Scientist: An arginine on a strand of our target, the mRNA interferase MazF from Halobacteria, pairs with an aspartate in the starting nanobody's CDR3.

Target: MQVRRGDIVIVDLSPTKGSEQQGTNRPCVVIQNDVGNRNSPTTIIAPFTKQYNPDNTYPFEVEVLASNTSLNQDSVADLSQIRVVDINKGVKTNIGSVPSARMAKIDTAIKTSLGL

Starting nanobody: QVQLQESGGGLVQAGGSLRLSCAASGRSISTYLLGWFRQAPGKEREFVATISASGGNAYYTDSVKGRFTISRDNAKNTVYLQMNSLKPDDTAVYYCAAFGINYSGSDPVVDEEYWGQGTQVTVSS

The predicted pose of the binder on its target:
Amino acid sequence: MQVRRGDIVIVDLSPTKGSEQQGTNRPCVVIQNDVGNRNSPTTIIAPFTKQYNPDNTYPFEVEVLASNTSLNQDSVADLSQIRVVDINKGVKTNIGSVPSARMAKIDTAIKTSLGL
Amino acid sequence: QVQLQESGGGLVQAGGSLRLSCAASGRSISTYLLGWFRQAPGKEREFVATISASGGNAYYTDSVKGRFTISRDNAKNTVYLQMNSLKPDDTAVYYCAAFGINYSGSDPVVDEEYWGQGTQVTVSS
Repeated sequence: MQVRRGDIVIVDLSPTKGSEQQGTNRPCVVIQNDVGNRNSPTTIIAPFTKQYNPDNTYPFEVEVLASNTSLNQDSVADLSQIRVVDINKGVKTNIGSVPSARMAKIDTAIKTSLGL
Repeated sequence: QVQLQESGGGLVQAGGSLRLSCAASGRSISTYLLGWFRQAPGKEREFVATISASGGNAYYTDSVKGRFTISRDNAKNTVYLQMNSLKPDDTAVYYCAAFGINYSGSDPVVDEEYWGQGTQVTVSS
């Protein structure tokens, strides 16, 4: 399977030790650069969530609108919950893409989440 | 349960066109994300196109952009793939899929996933 930066993918986030973020069949955005995506068995993703404060989102939260994506409700990409996943074992399918304007905001949120 | 049945495949000359249909039964697909996927011999199934439940957003793999168009008709419970300017590399079994995304919890989850049986598309040079 090939994935590209900005793809919306369905991922199995099942816990390995019971303390990590969990859940099967979660929509996530691919944030790893495409050189890594082509040349590594792994990629890096951030999950979507509806748990956010609409009056004051955190800098690591990026709203993605249903009107602009394959998701049919407004959601937030949570850049505080990034994870490495195996492409062939962890990524089930590609279902769409995040618009480039939103990927620019995701770039900023990644830097904030990582203290860069 | 949703049952999906593709039709409209066949043999076509390079540069030609085909229109695939995928009829759904058992339940309305109006709230589902719908897509077309394809599998060439000896290759993994690949994403071709998806369309949002509203029909307002379509996304395509790079190799088909500008040539393929996904559409949906919720009244007929059907999704379509119009394939123009076909190339031999488009030769594959084409699968229709429907995904239900559940938003009732704090996090969205795909908790319904249905696939058709596939229809063969063969593009001769």

That pair is target R26 and binder D107, numbering sequentially along each chain.

Colleague: Every structure and outcome here is a prediction, with no binding measurements behind it.

Scientist: The first candidate combines S106K and E112L in CDR3. S106 hydrogen-bonds to target T49, K50 and Q51, while E112 has no lasting contact.

Colleague: Predicted affinity is about the same. K106 keeps only the backbone bond to K50 and L112 stays unengaged, so the lost bonds seem dispensable.

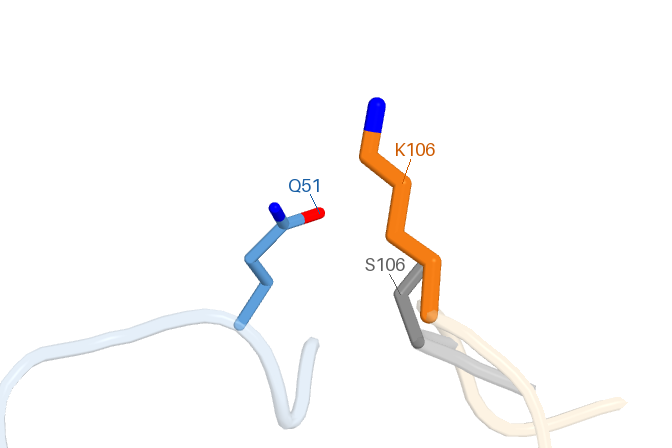
S106K beside target Q51, with the old side chain gray, the new one orange and target residues blue. Only one of the repeated predictions is pictured each time, with dashes for its possible hydrogen bonds; the discussion ignores those that don't recur across predictions.

Scientist: What about T31S with Y103N? T31 in CDR1 bonds to target N72, as does Y103 in CDR3, which also lies against K50 and Q73.

Colleague: Computed binding holds level. The pose shifts and S31 only grazes N72, but N103 bonds to target T49, K50 and S75, perhaps compensating.

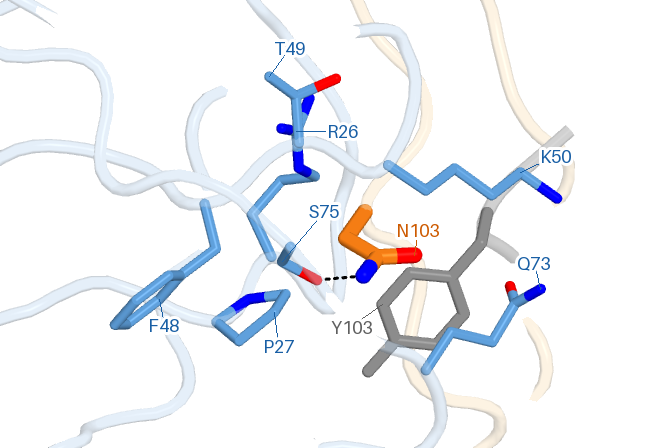
Y103N near target T49, K50 and S75, with the old binder laid onto the new pose.

Scientist: And P108S? This CDR3 proline rests on target P27, F48 and T49, its backbone bonding to R26.

Colleague: It is predicted to be harmless. Serine holds no lasting contact and the pose shifts, so new CDR2 contacts may offset the loss.

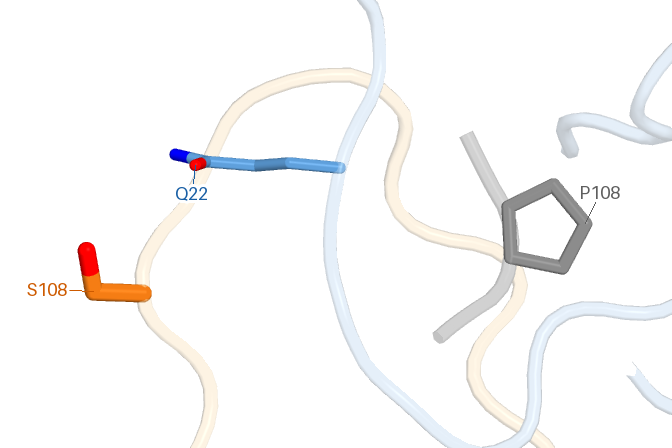
P108S and target Q22, with the old binder laid onto the new pose.

Scientist: F99W enlarges a CDR3 ring that just brushes target T93.

Colleague: The modelled interface is no better or worse. Tryptophan settles against T93, but binder N57 and Y103 lose contacts, possibly cancelling the gain.

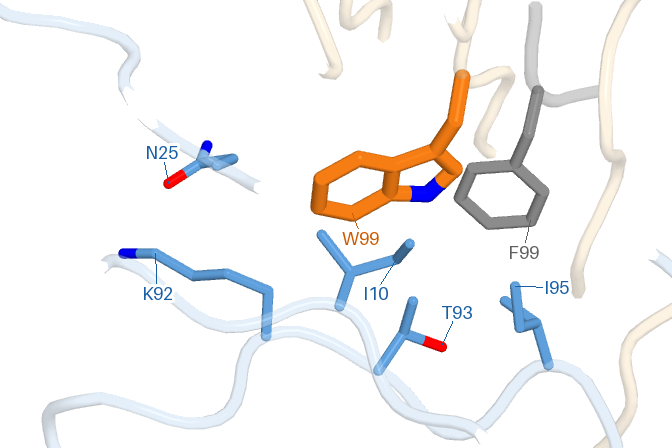
F99W among target I10, K92, T93 and I95.

Scientist: How about T50Y with Y103G? T50 in CDR2 touches target I95 and bonds to its backbone, while Y103 covers target K50, N72 and Q73.

Colleague: Computed binding goes down sharply, and no reliable pose emerges. Crowding at I95 or losing the CDR3 ring could be responsible.

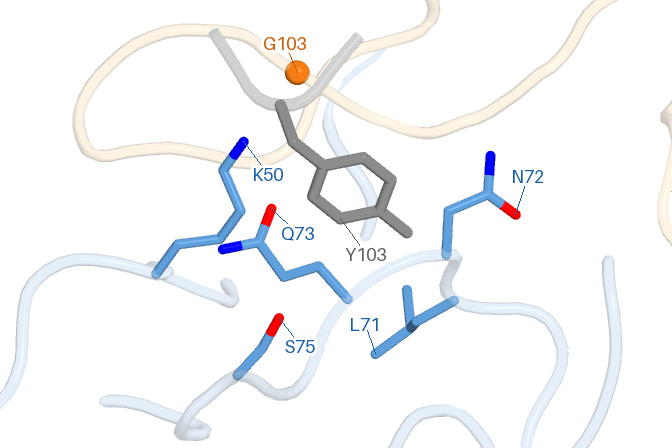
Y103G near target K50, N72 and Q73.

Scientist: Next come N57V and S106N. N57 in CDR2 bonds to the backbone of target S67 and T69, and S106 to T49, K50 and Q51.

Colleague: Predicted affinity is higher, making this the current lead. V57 gives up those bonds and leans on target N68, while N106 bonds to all three of serine's partners. Binder I101 also gains contact with target N72. Neither mutation can be credited alone.

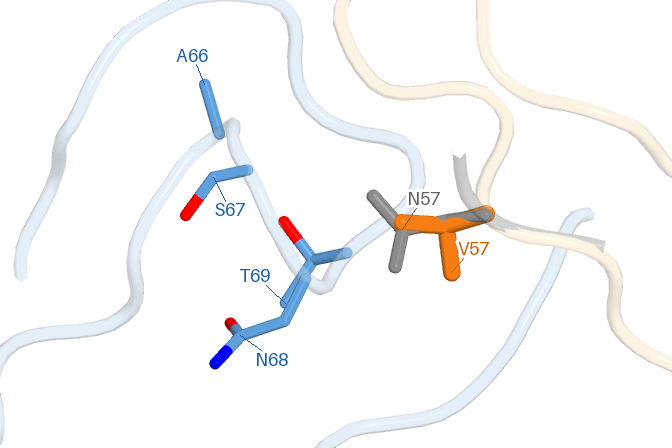
N57V beside target S67, N68 and T69.

Scientist: On that background, what does P108L do? Proline touches target P27 and F48 and bonds to R26.

Colleague: The modelled interface improves greatly, and the mutation is carried forward. Leucine keeps those contacts, reaches target L71 and adds a backbone bond to F48. It probably fills this hydrophobic patch better, and unlike proline it has a backbone NH to donate.

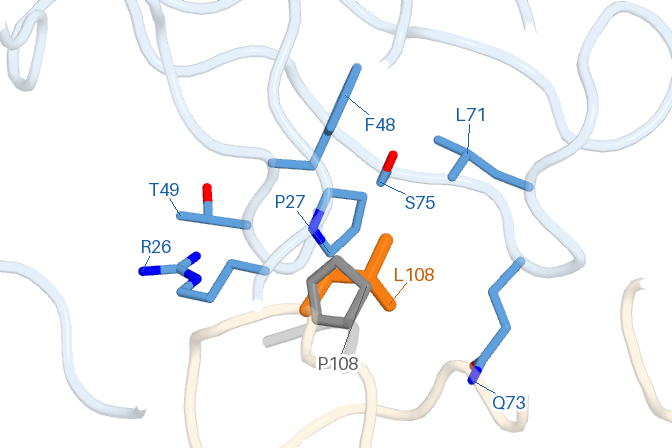
P108L among target R26, P27, F48 and L71.

Scientist: Now Y59R with Y103R. Y59 in CDR2 bonds to target D7 and rests on G96 and S97. Y103 lies along target T49, K50 and Q73 and bonds to D74.

Colleague: This candidate underperforms in silico. R59 forms a salt bridge with D7, but R103 touches only K50. Losing the ring's coverage beside a like charge may outweigh the bridge.

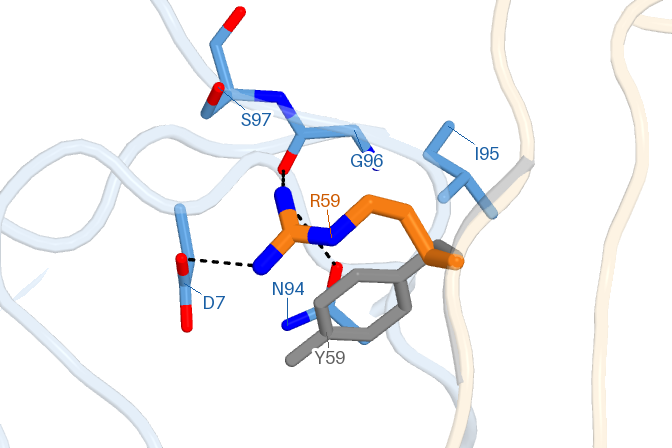
Y59R near target D7, N94 and G96, with the old binder laid onto the new pose.

Scientist: What if Y103N, at that same spot, accompanies V109A, whose CDR3 valine leans on target R26?

Colleague: Predicted affinity is much lower. N103 has no lasting contact, A109 hardly reaches R26, and binder D107 stops packing against it. Y103N was tolerated in an earlier pairing, so the changed background or the lost valine may matter.

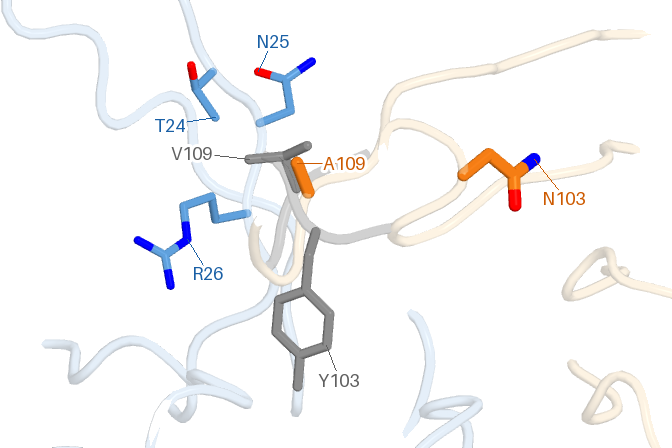
Y103N and V109A with target T24, N25 and R26, the old binder laid onto the new pose.

Scientist: Take L33F with F99I. L33 in CDR1 meets target S70 and I95, and F99 now touches target I10.

Colleague: The modelled interface deteriorates badly. F33 additionally reaches target L71, while I99 loses I10. The new ring may be too bulky, though the contacts alone don't explain so large a drop.

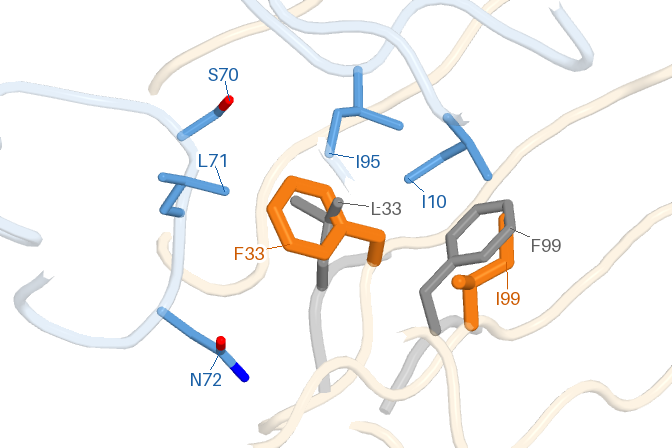
L33F and F99I near target I10, S70, L71 and I95.

Scientist: And Y103K alone, replacing the tyrosine at target T49, K50, Q73 and D74?

Colleague: It is predicted to be harmful. Lysine keeps K50 and Q73 but loses the other two. A flexible, positive chain probably suits the neighborhood of K50 less than a flat ring.

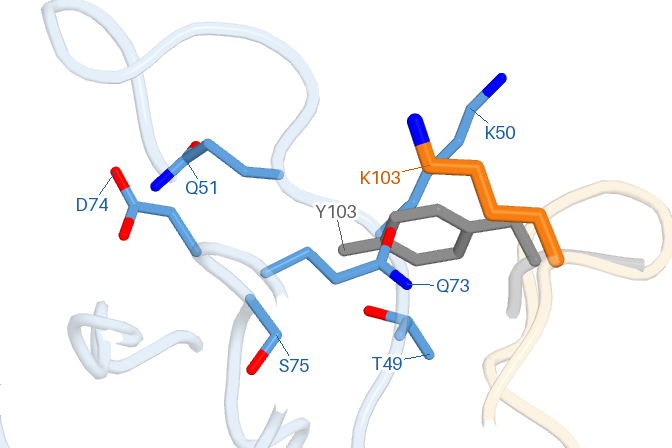
Y103K near target T49, K50, Q73 and D74.

Scientist: Another candidate pairs F99I with N102G in CDR3. F99 contacts target I10, and N102 bonds to target Q73.

Colleague: Computed binding is essentially unchanged. Both contacts fade, though binder Y103 picks up a bond to Q73. Since F99I is tolerated here, L33F becomes the likelier cause of the earlier drop.

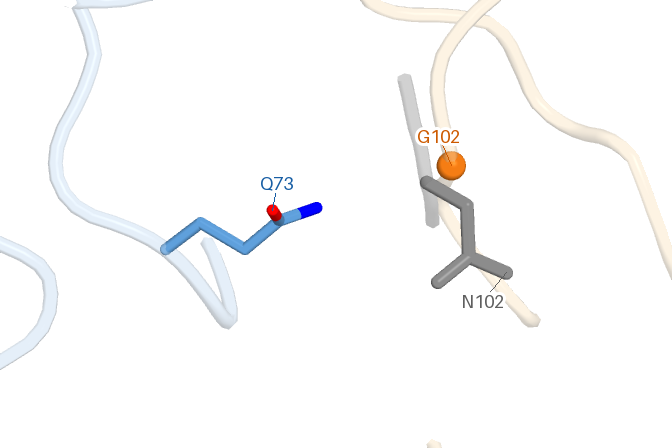
N102G beside target Q73.

Scientist: What of A53S with L108E? A53 in CDR2 skims target N72, and L108 sits on target P27, F48 and L71.

Colleague: Computed binding goes down steeply. S53 bonds to N72 and E108 to target S75, but the F48 and L71 contacts vanish. Placing a charge in that hydrophobic patch is the probable cost.

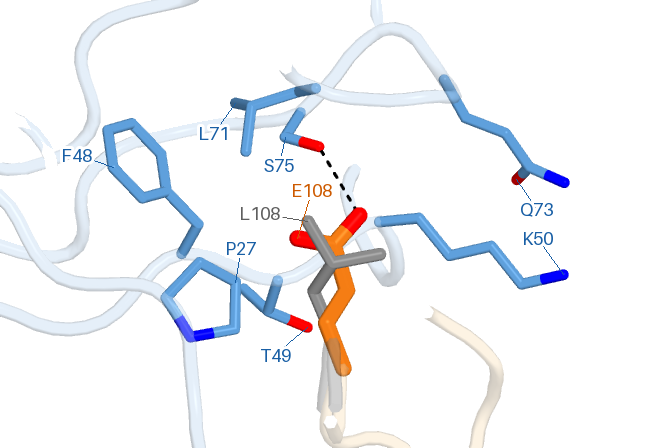
L108E among target P27, F48, L71 and S75.

Scientist: Then I101F with Y103F. The backbone of I101 in CDR3 bonds to target N72 and Q73, while Y103 lies on T49, K50 and Q73 and bonds to D74.

Colleague: This outperforms the current lead in silico and replaces it. F101 spreads over target P27, L71, N72 and I95, while F103 loses the D74 bond but adds S75. Broader nonpolar contact plausibly helps, though the two contributions can't be separated.

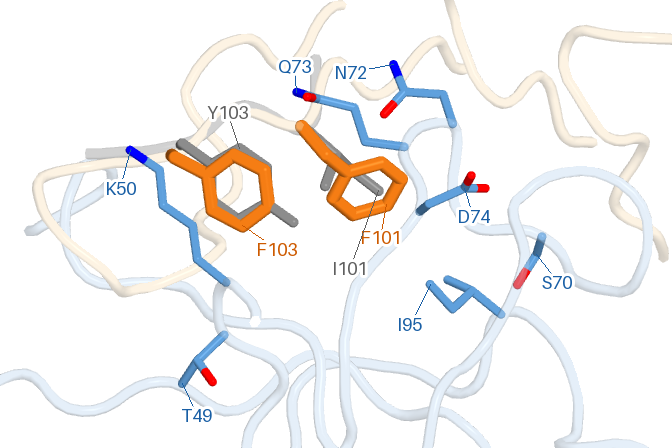
I101F and Y103F near target T49, K50, N72, Q73 and I95.

Scientist: S52T adds a methyl to a CDR2 serine that scarcely meets target T69 and S70.

Colleague: Predicted affinity is lower. Threonine gains nothing, and binder V57 comes away from target N68 and T69. The branch may nudge the loop out of place.

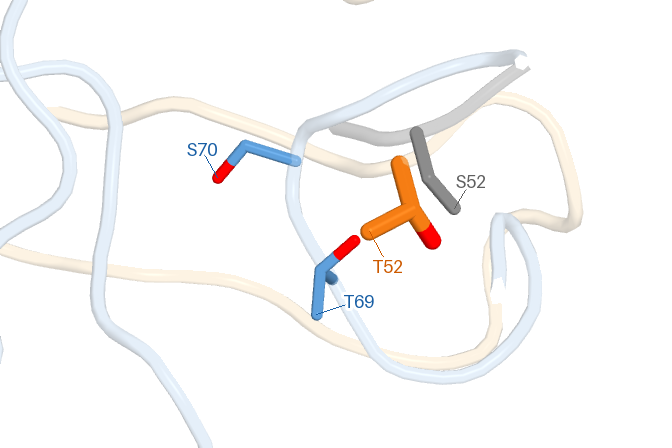
S52T beside target T69 and S70.

Scientist: And V110W in CDR3? Valine touches target I10 and N25, pairing with the N25 backbone.

Colleague: The modelled interface deteriorates. Tryptophan keeps these and reaches target K92 and T93, but binder F99 loses I10 and F101 loses target L71. Its bulk seems to displace its neighbors.

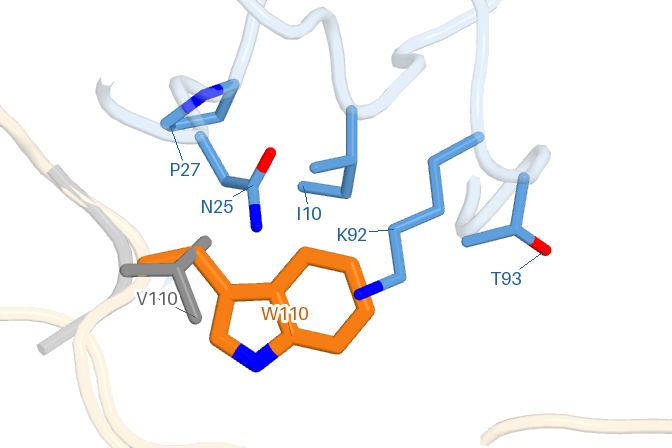
V110W among target I10, N25, K92 and T93.

Scientist: How do F103W and N106L fare? F103 covers target T49, K50, Q73 and S75, and N106 pairs with the K50 backbone.

Colleague: They are predicted to be harmless, without a clear gain. W103 adds a bond to Q73 as binder N102 loses its own, and L106 adds contact with target K50 and Y52. This edge apparently has room to spare.

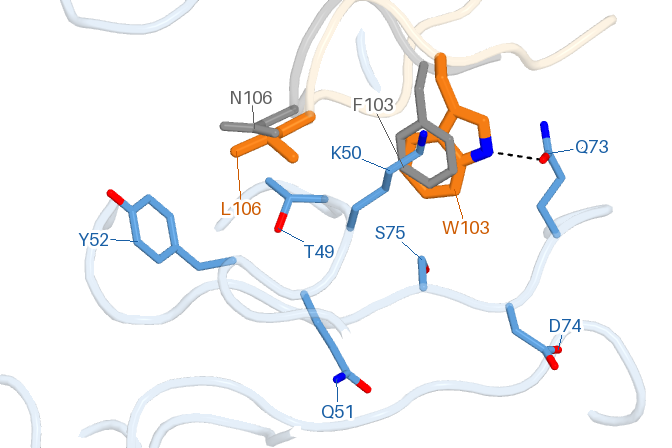
F103W and N106L near target K50, Y52 and Q73.

Scientist: What about F101S with L108F? Both old residues touch target P27 and L71, with F101 also on I95 and L108 on F48.

Colleague: Predicted affinity is far lower, with no dependable pose. Removing one ring may leave a gap, and the new one may not fit leucine's space.

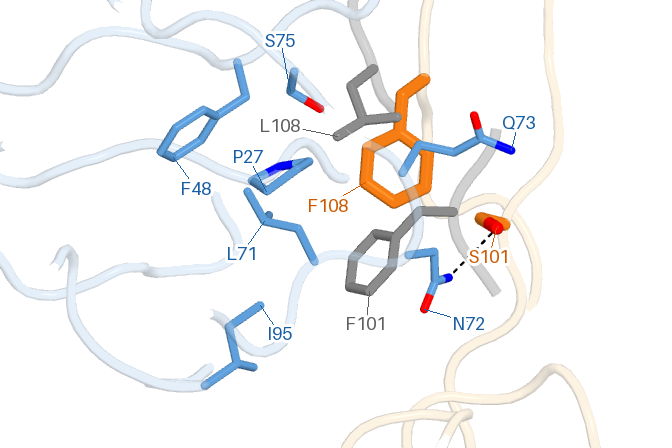
F101S and L108F around target P27, F48, L71 and I95.

Scientist: Which design comes out best overall?

Colleague: The one carrying N57V, I101F, Y103F, S106N and P108L. Its predicted affinity is far higher than at the start, and its interface is confidently modelled.

Final nanobody: QVQLQESGGGLVQAGGSLRLSCAASGRSISTYLLGWFRQAPGKEREFVATISASGGVAYYTDSVKGRFTISRDNAKNTVYLQMNSLKPDDTAVYYCAAFGFNFSGNDLVVDEEYWGQGTQVTVSS

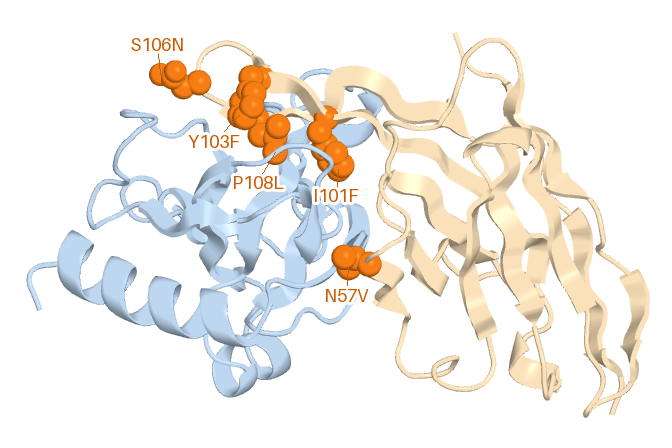
The whole final complex, with the target pale blue, the binder pale orange and side chains that differ from the start as orange spheres.

Scientist: So what does this target want?

Colleague: The predictions favor hydrophobic CDR3 side chains over target P27, F48, L71 and I95. Leucine at binder position 108 has the clearest support, joined by phenylalanine at 101 and an aromatic ring at 103 beside target K50. The best design also keeps backbone bonds from binder 106, 108 and 110 to target K50, F48 and N25. Binder D107 and D62 form salt bridges with target R26 and R4, though neither is varied here.

Binder positions 99, 102 and 106 look tolerant. The predictions argue against positive charge at 103 and extra bulk at 52 or 110. Less certainly, because the mutations come in pairs, they disfavor negative charge at 108, large rings at 33, 50 or 108, and shrinking 101 or 109.